The binder covers a patch of β-strands and an adjoining loop on a T9SS type A sorting domain-containing protein from Flavobacterium hydrocarbonoxydans. Leucines and a tyrosine give this surface a hydrophobic middle, bordered by serines, a glutamine and several lysines.

Target sequence: MTTKDGQVLQTCNTQLTLKSSYEAKLYPNPVQPGQTITVEADFPAEELETLQISIYSLSGKLIKTLKTSTSKTEIALPQATEGSTYLVLLQTANIKKSLKVIVNK

The starting design is a helical minibinder of 68 residues: MKAEEVLKLIKEVKAKLKAKGLTKKELAKMFQKMADYHLENQDELSEEETDAFFEARKAHAKAVDELS

In silico complex, binder last:
């Protein structure tokens, strides 16, 4: 903290945190039936260029797959009148993350 | 250890599909198990373990399609 090079250490820690935390989230979660979700990927721009998002039901059915190059992607889930949980997989060249979304009844 | 469990699940699914013994409910249970595992542990998994989970996902979805 007292050294100017402390920012270099924070930069290294920030990169380690970004790698370990390459944060992805989605909202709203839970989401109401018929509404879209937003998948937010806090990834480097180069990784976003290859971002593929795949959504599976917990029964193992692939619901949707799409490619995007943006950090925020709006996705329409199929109609879900029965509260459901979906697995949302984010995949780039070097980043793979899983998210869970709950659709209200 | 953890990647070995995911790869083991992939082998079990493939073997049961060849025998035609798996139902959609059994596949769903196996899928949920793998999904819960990854959701709970992904920050602790290596890239190799994470890749194995994603490959298992693709193989599992393919198996579900073949039962349809």
């Amino acid at each position: 903290m007292t050294t100017k090079d402390g920012q270099v250490l924070q930069t290294c820690n920030t990169q380690l945190t970004l790698k370990s935390s390459y944060e992805a989230k989605l909202y709203p979660n839970p989401v109401q039936p018929g509404q879209t979700i937003t998948v937010e990927a806090d990834f480097p721009a180069e990784e976003l260029e290859t971002l593929q998002i795949s959504i599976y039901s917990l029964s193992g059915k692939l619901i949707k797959t799409l490619k995007t190059s943006t950090s925020k992607t709006e996705i329409a889930l199929p109609q879900a009148t029965e509260g459901s949980t979906y697995l949302v997989l984010l995949q780039t060249a070097n980043i793979k993350k899983s998210l869970k979304v709950i659709v209200n009844k | 250890m953890k990647a070995e469990e995911v790869l083991k699940l992939i082998k079990e699914v493939k073997a049961k599909l060849k025998a035609k013994g798996l139902t959609k409910k059994e596949l769903a249970k196996m899928f949920q198990k793998m999904a819960d595992y990854h959701l709970e542990n992904q920050d602790e998994l290596s890239e190799e373990e994470t890749d194995a989970f994603f490959e298992a996902r693709k193989a599992h979805a393919k198996a579900v399609d073949e039962l349809s």

The binder's second and third helices lie across the target's strand residues Y56, L87, L89 to Q91 and K96 to K100, and the loop from S57 to K61. Nothing here is measured: all structures and outcomes are computed predictions. Each variant is made from the baseline, the best design so far, and compared with it.

## Variant 1: Q42S/F53T

Q42S/F53T has a clear predicted consequence for complex formation: a large loss. In the baseline, binder Q42 on helix 2 rests against target S98 and hydrogen-bonds to its backbone, while binder F53 on helix 3 only grazes target L87, L89 and S98. The variant has no reliable bound position. Serine is probably too short to replace glutamine, although the loss of the aromatic ring may also contribute.

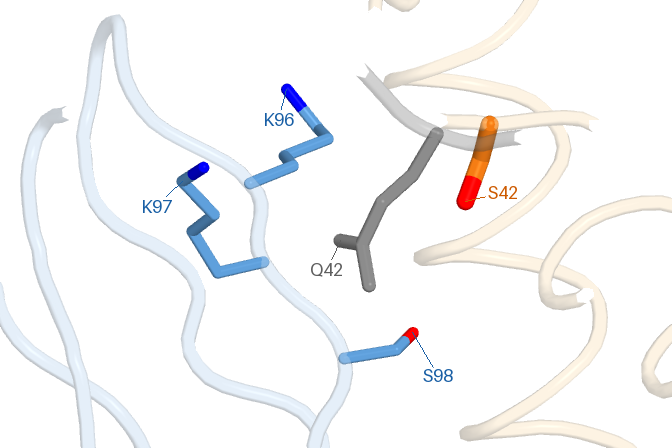
Q42S overlaid on the baseline pose, with the old side chain gray, the new one orange and target K96, K97 and S98 blue. Here and below, any dashes link polar atoms that lie close in one sampled model; a bond that most other predictions lack is treated as absent in the text.

## Variant 2: H38Y

Put simply, H38Y is predicted to make the binder hold the target less tightly. Binder H38, on helix 2, forms a hydrogen bond with target S98. Tyrosine still touches that serine but makes no such bond, perhaps because its hydroxyl lies farther out than the histidine nitrogens. Binder F31 also loses contact with target Y56.

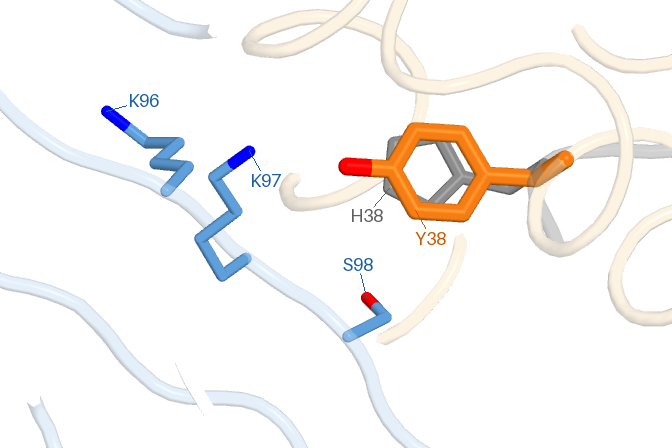
H38Y beside target K96, K97 and S98.

## Variant 3: A28E

Here is what A28E does in the prediction: it leaves affinity about unchanged. Alanine and glutamate at this helix 2 position both lie against S59 of the target loop, so the added carboxylate brings no new partner. Binder F31 again loses target Y56, now without evident cost, which suggests that the missing hydrogen bond matters more in H38Y. The baseline is kept.

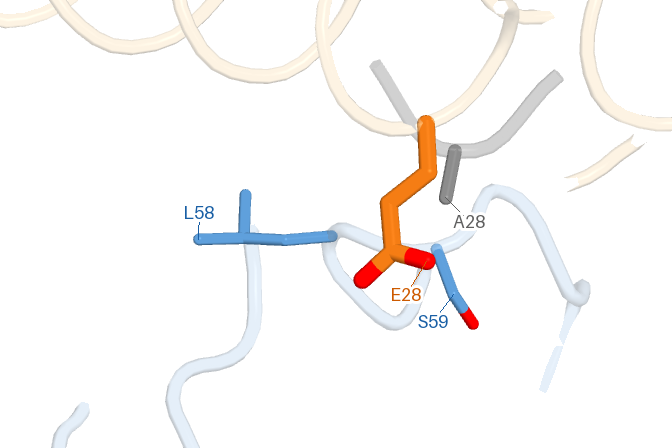
A28E near target L58 and S59.

## Variant 4: T23G/L39S

Introduced into the binder, T23G/L39S is a major setback for predicted binding. Binder T23 lies in a loop with no lasting target contact, whereas binder L39 on helix 2 nestles among target L87, S98, L99 and K100. The modelled complex becomes uncertain. Replacing leucine with a small polar residue is the likelier cause, though glycine could also loosen the loop.

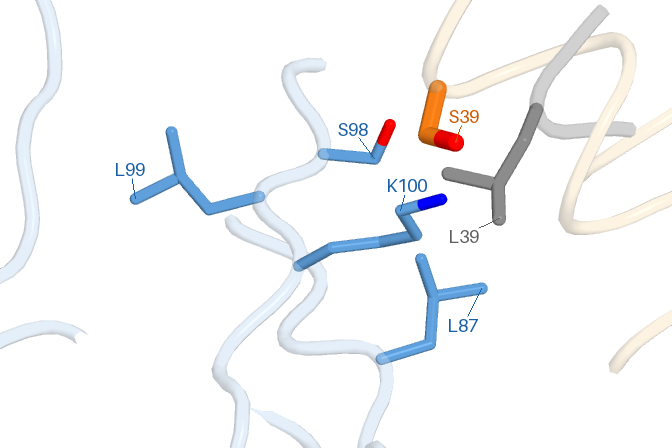
L39S with target L87, S98, L99 and K100.

## Variant 5: D51W/A61E

For D51W/A61E, the computed effect on complex formation is a large loss, and no dependable pose emerges. Both positions are on binder helix 3, where D51 forms a salt bridge with target K96 and A61 sits against target Y56. Tryptophan cannot supply the negative charge, and glutamate puts bulk and charge where a methyl group meets an aromatic ring. Either could be responsible.

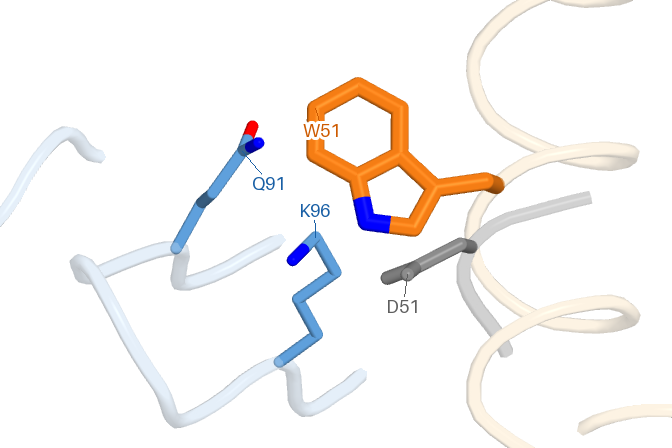
D51W overlaid on the baseline pose, near target Q91 and K96.

## Variant 6: F53L/F54M

In short, F53L/F54M is expected to weaken the binder's grip. Binder F53 is marginal to the interface, but its helix 3 neighbor F54 lies against target L89, Q91 and K96. Both replacements are hydrophobic, yet the variant cannot be placed with confidence. A flexible methionine may cover this surface less well than a flat ring, although the paired change leaves that open.

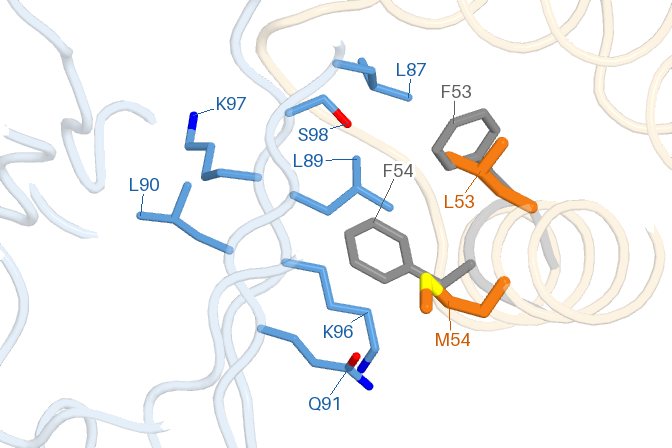
F53L/F54M overlaid on the baseline pose, with target L87, L89, Q91, K96 and S98.

## Variant 7: F54S

What F54S does to predicted affinity is to lower it sharply. This substitution isolates the binder ring that covers target L89, Q91 and K96, and without it the binding geometry is unresolved. Serine offers almost no nonpolar surface to the leucine or to the hydrocarbon portions of glutamine and lysine. That would also explain why the methionine-containing variant suffers less.

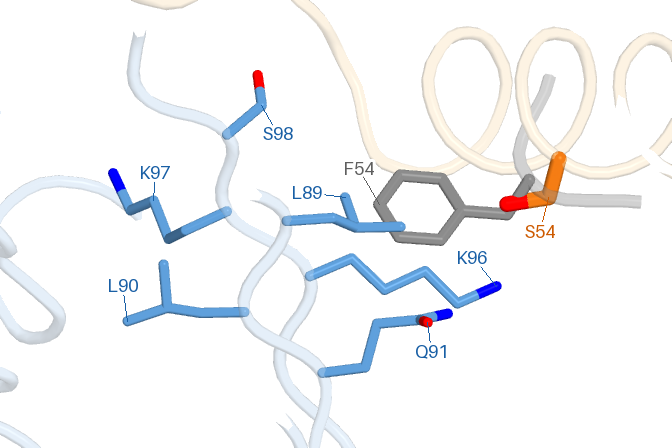
F54S with target L89, Q91 and K96.

## Variant 8: A35I/L39Y

Placed in the baseline, A35I/L39Y is a severe setback for modelled binding. Binder A35 and L39, a turn apart on helix 2, both touch target L87, and L39 also reaches target S98, L99 and K100. Both replacements are larger, and the variant finds no convincing fit. Crowding is a plausible explanation, but it cannot be assigned to either position.

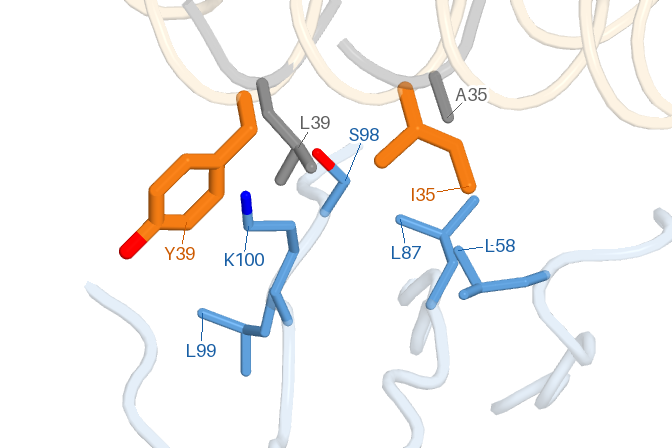
A35I/L39Y with target L58, L87, S98, L99 and K100.

## Variant 9: Q32R

The predicted consequence of Q32R for complex formation is essentially no difference. On binder helix 2, arginine leans on target L58 just as glutamine does, and binder F31 picks up a contact with target S59. Both long side chains can presumably offer their methylene groups to the leucine while leaving their polar ends in water. The baseline retains Q32.

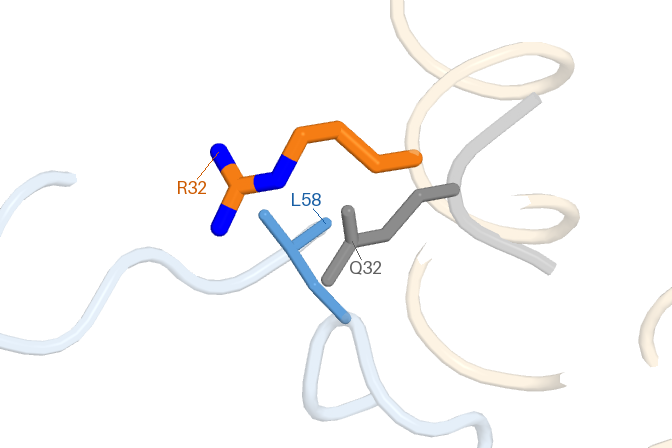
Q32R beside target L58.

## Variant 10: L39S/F54T

Simply stated, L39S/F54T is predicted to make the binder stick far less tightly. It removes the binder leucine that meets target L87 and S98 to K100, together with the phenylalanine that meets target L89, Q91 and K96. No trustworthy complex results. Small hydroxyl-bearing residues probably leave both helices short of hydrophobic contact, though their separate effects are unknown here.

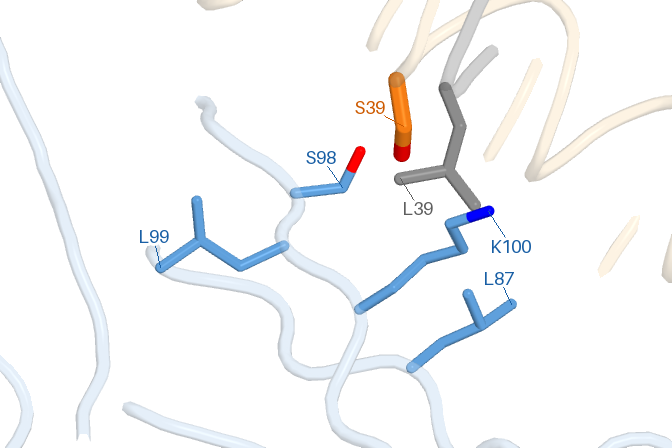
L39S near target L87, S98, L99 and K100.

## Variant 11: Q42T

Here is the computed effect of Q42T: affinity falls steeply. Binder Q42 reaches the backbone of target S98, and with threonine the binder has no well-defined position on the target. Threonine can form hydrogen bonds, but like the serine in variant 1 it is much shorter than glutamine. Reach therefore appears to matter as well as polarity, and this time F53 is untouched.

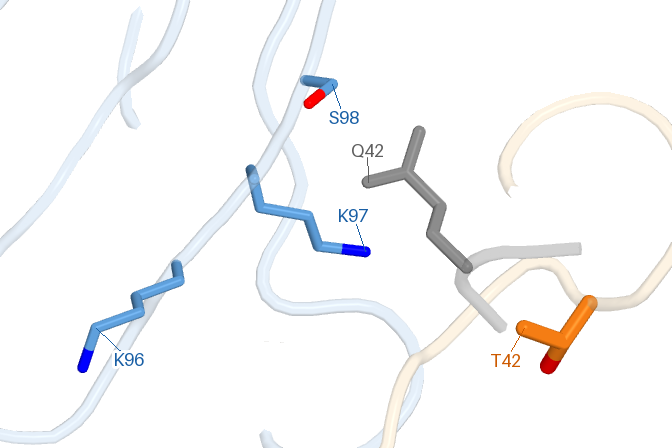
Q42T overlaid on the baseline pose, beside target K96, K97 and S98.

## Variant 12: L39N

Introduced on its own, L39N is a large setback for predicted binding, leaving the pose in doubt. Asparagine is close to leucine in size, but it brings a polar amide to the spot bounded by target L87, S98, L99 and K100. Together with the serine and tyrosine variants, this suggests that binder position 39 needs both nonpolar character and a suitable shape.

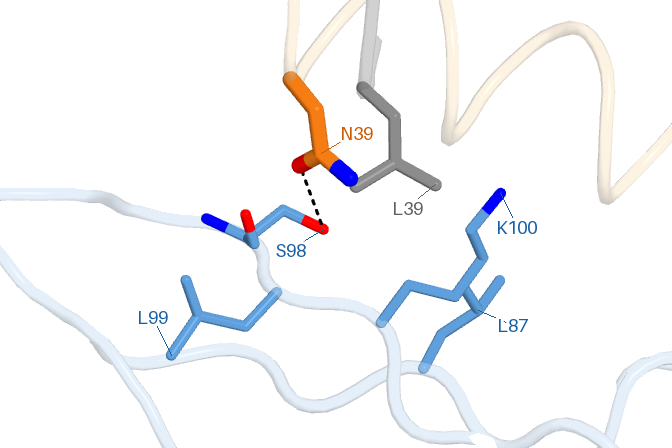
L39N among target L87, S98, L99 and K100.

## Variant 13: K58E/H60N

For K58E/H60N, the predicted result for complex formation is a large gain. On binder helix 3, K58 has no persistent target contact and H60 merely brushes target G60; neither replacement makes a steady contact. Elsewhere, binder F31 gains target S59, and binder R57 leaves target Y56 and L89 to hydrogen-bond with target S98.

These shifts do not clearly explain the size of the gain. Exchanging lysine for glutamate may suit a lysine-rich target surface, but neither substitution is tested alone. Both enter the baseline.

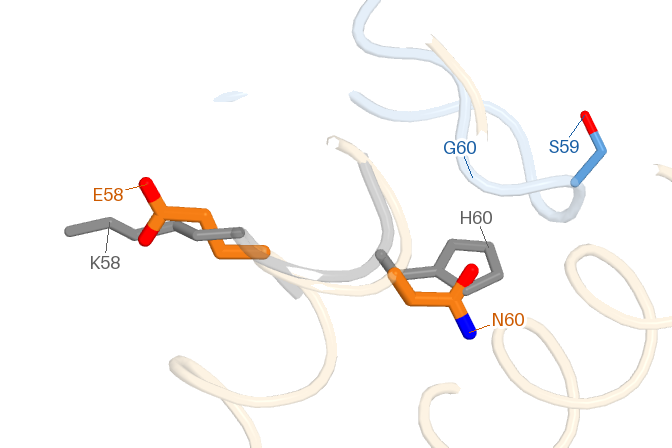
K58E/H60N with target S59 and G60.

## Variant 14: R57M

Put simply, R57M is predicted to make the binder hold on more tightly. In the new baseline, binder R57 on helix 3 touches target L87 and hydrogen-bonds to target S98. Methionine gives up these contacts and settles against target L89, while new hydrogen bonds join binder Q42 to target S98 and binder E58 to target Q91.

An uncharged, flexible side chain probably suits this leucine-rich area better, and it may free S98 for the glutamine. R57M is carried forward alongside K58E/H60N.

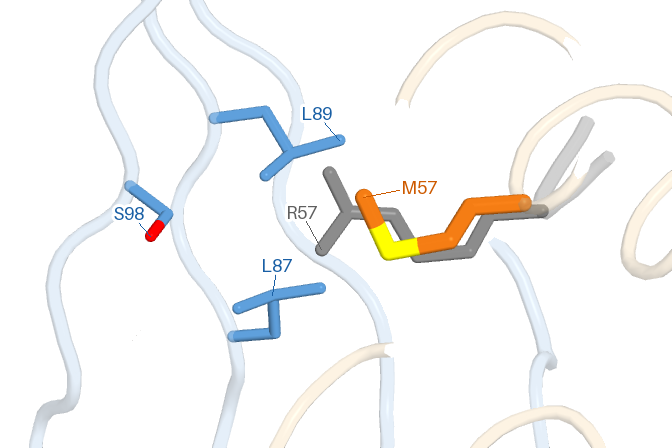
R57M with target L87, L89 and S98.

## Variant 15: A28E/E66A

What A28E/E66A does to computed affinity is to leave it about where it is. Binder position 28 keeps its contact with target S59, and position 66 on helix 3 has no stable target contact with either residue. Binder V64 loses its touch on target G60, apparently at little cost. Glutamate at 28 again seems tolerated, and the baseline is unchanged.

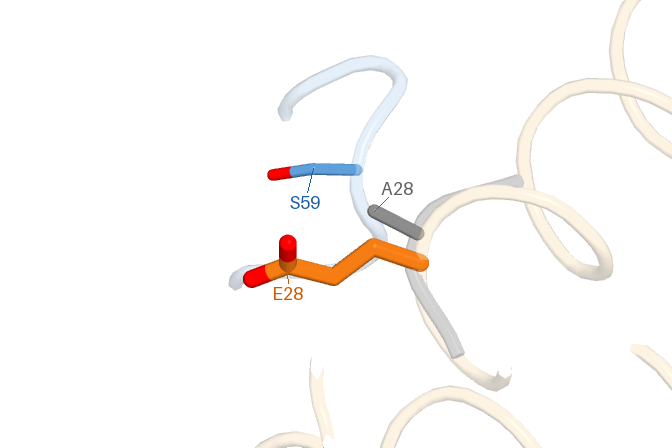
A28E beside target S59.

## Variant 16: H38V/L39K

Added to the baseline, H38V/L39K is a major setback for predicted binding, with no reliable bound arrangement. Valine cannot reproduce the hydrogen bond from binder H38 to target S98. Lysine at binder position 39 would bring a positive charge close to target L87, L99 and K100. Each change fits the earlier losses at its position, but their shares cannot be separated.

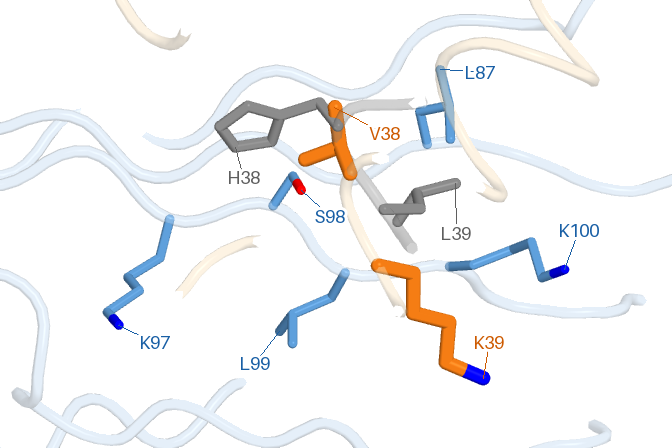
H38V/L39K with target L87, K97, S98, L99 and K100.

## Variant 17: A28K

The predicted consequence of A28K for complex formation is a loss. Lysine at binder position 28 touches target S59, as alanine and glutamate do, so the contacts do not explain the result. Since glutamate is tolerated, size alone is an unlikely cause, and the positive charge may be unfavorable here. The baseline keeps A28.

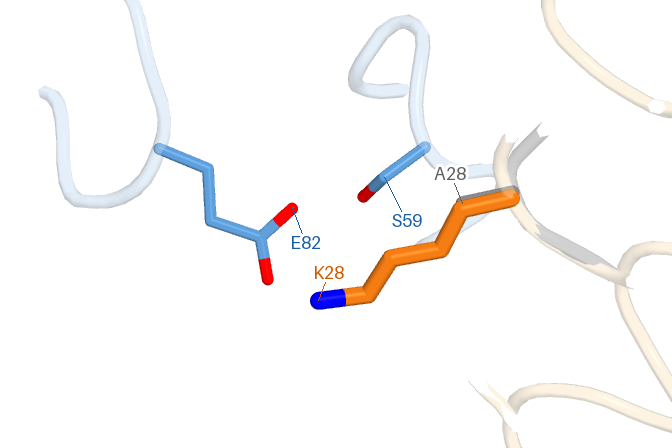
A28K with target S59 and E82.

## What the target wants

The best design overall is variant 14, which carries R57M/K58E/H60N, has a confidently modelled interface and is predicted to bind much better than the starting design.

Final sequence: MKAEEVLKLIKEVKAKLKAKGLTKKELAKMFQKMADYHLENQDELSEEETDAFFEAMEANAKAVDELS

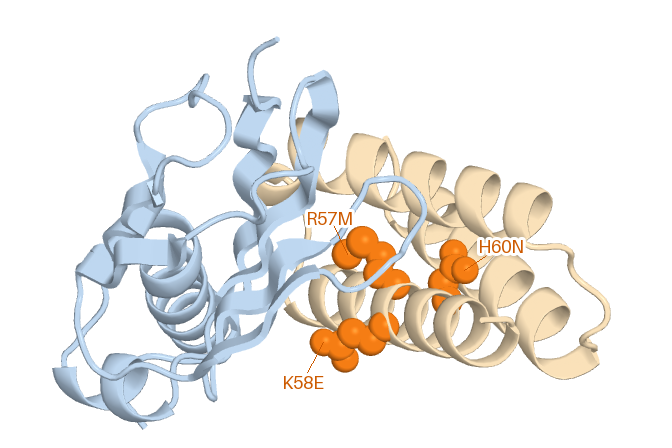
The whole final complex, with the target pale blue, the binder pale orange and the side chains that differ from the start as orange spheres.

The predictions favor a hydrophobic center on the binder: leucine at 39 against target L87 and L99, phenylalanine at 54 against target L89, Q91 and K96, and methionine rather than arginine at 57, also against target L89. Binder F31 extends this contact toward target Y56 and the loop, although it is never varied.

Around that center, they favor polar side chains with the reach to form hydrogen bonds, especially binder H38 and Q42 at target S98. Binder D51 pairs with target K96, E58 bonds to target Q91, and small alanines at 35 and 61 meet target L87 and Y56. These are reasonable to retain, as is binder N60, though each is changed only in combination.

The changes to avoid are polar or charged residues at binder position 39, small polar ones at 54, shorter ones at 42, and loss of the hydrogen bond at 38. The binder's edge beside the target loop is more forgiving: glutamate at 28 and arginine at 32 make little predicted difference, but lysine at 28 is disfavored.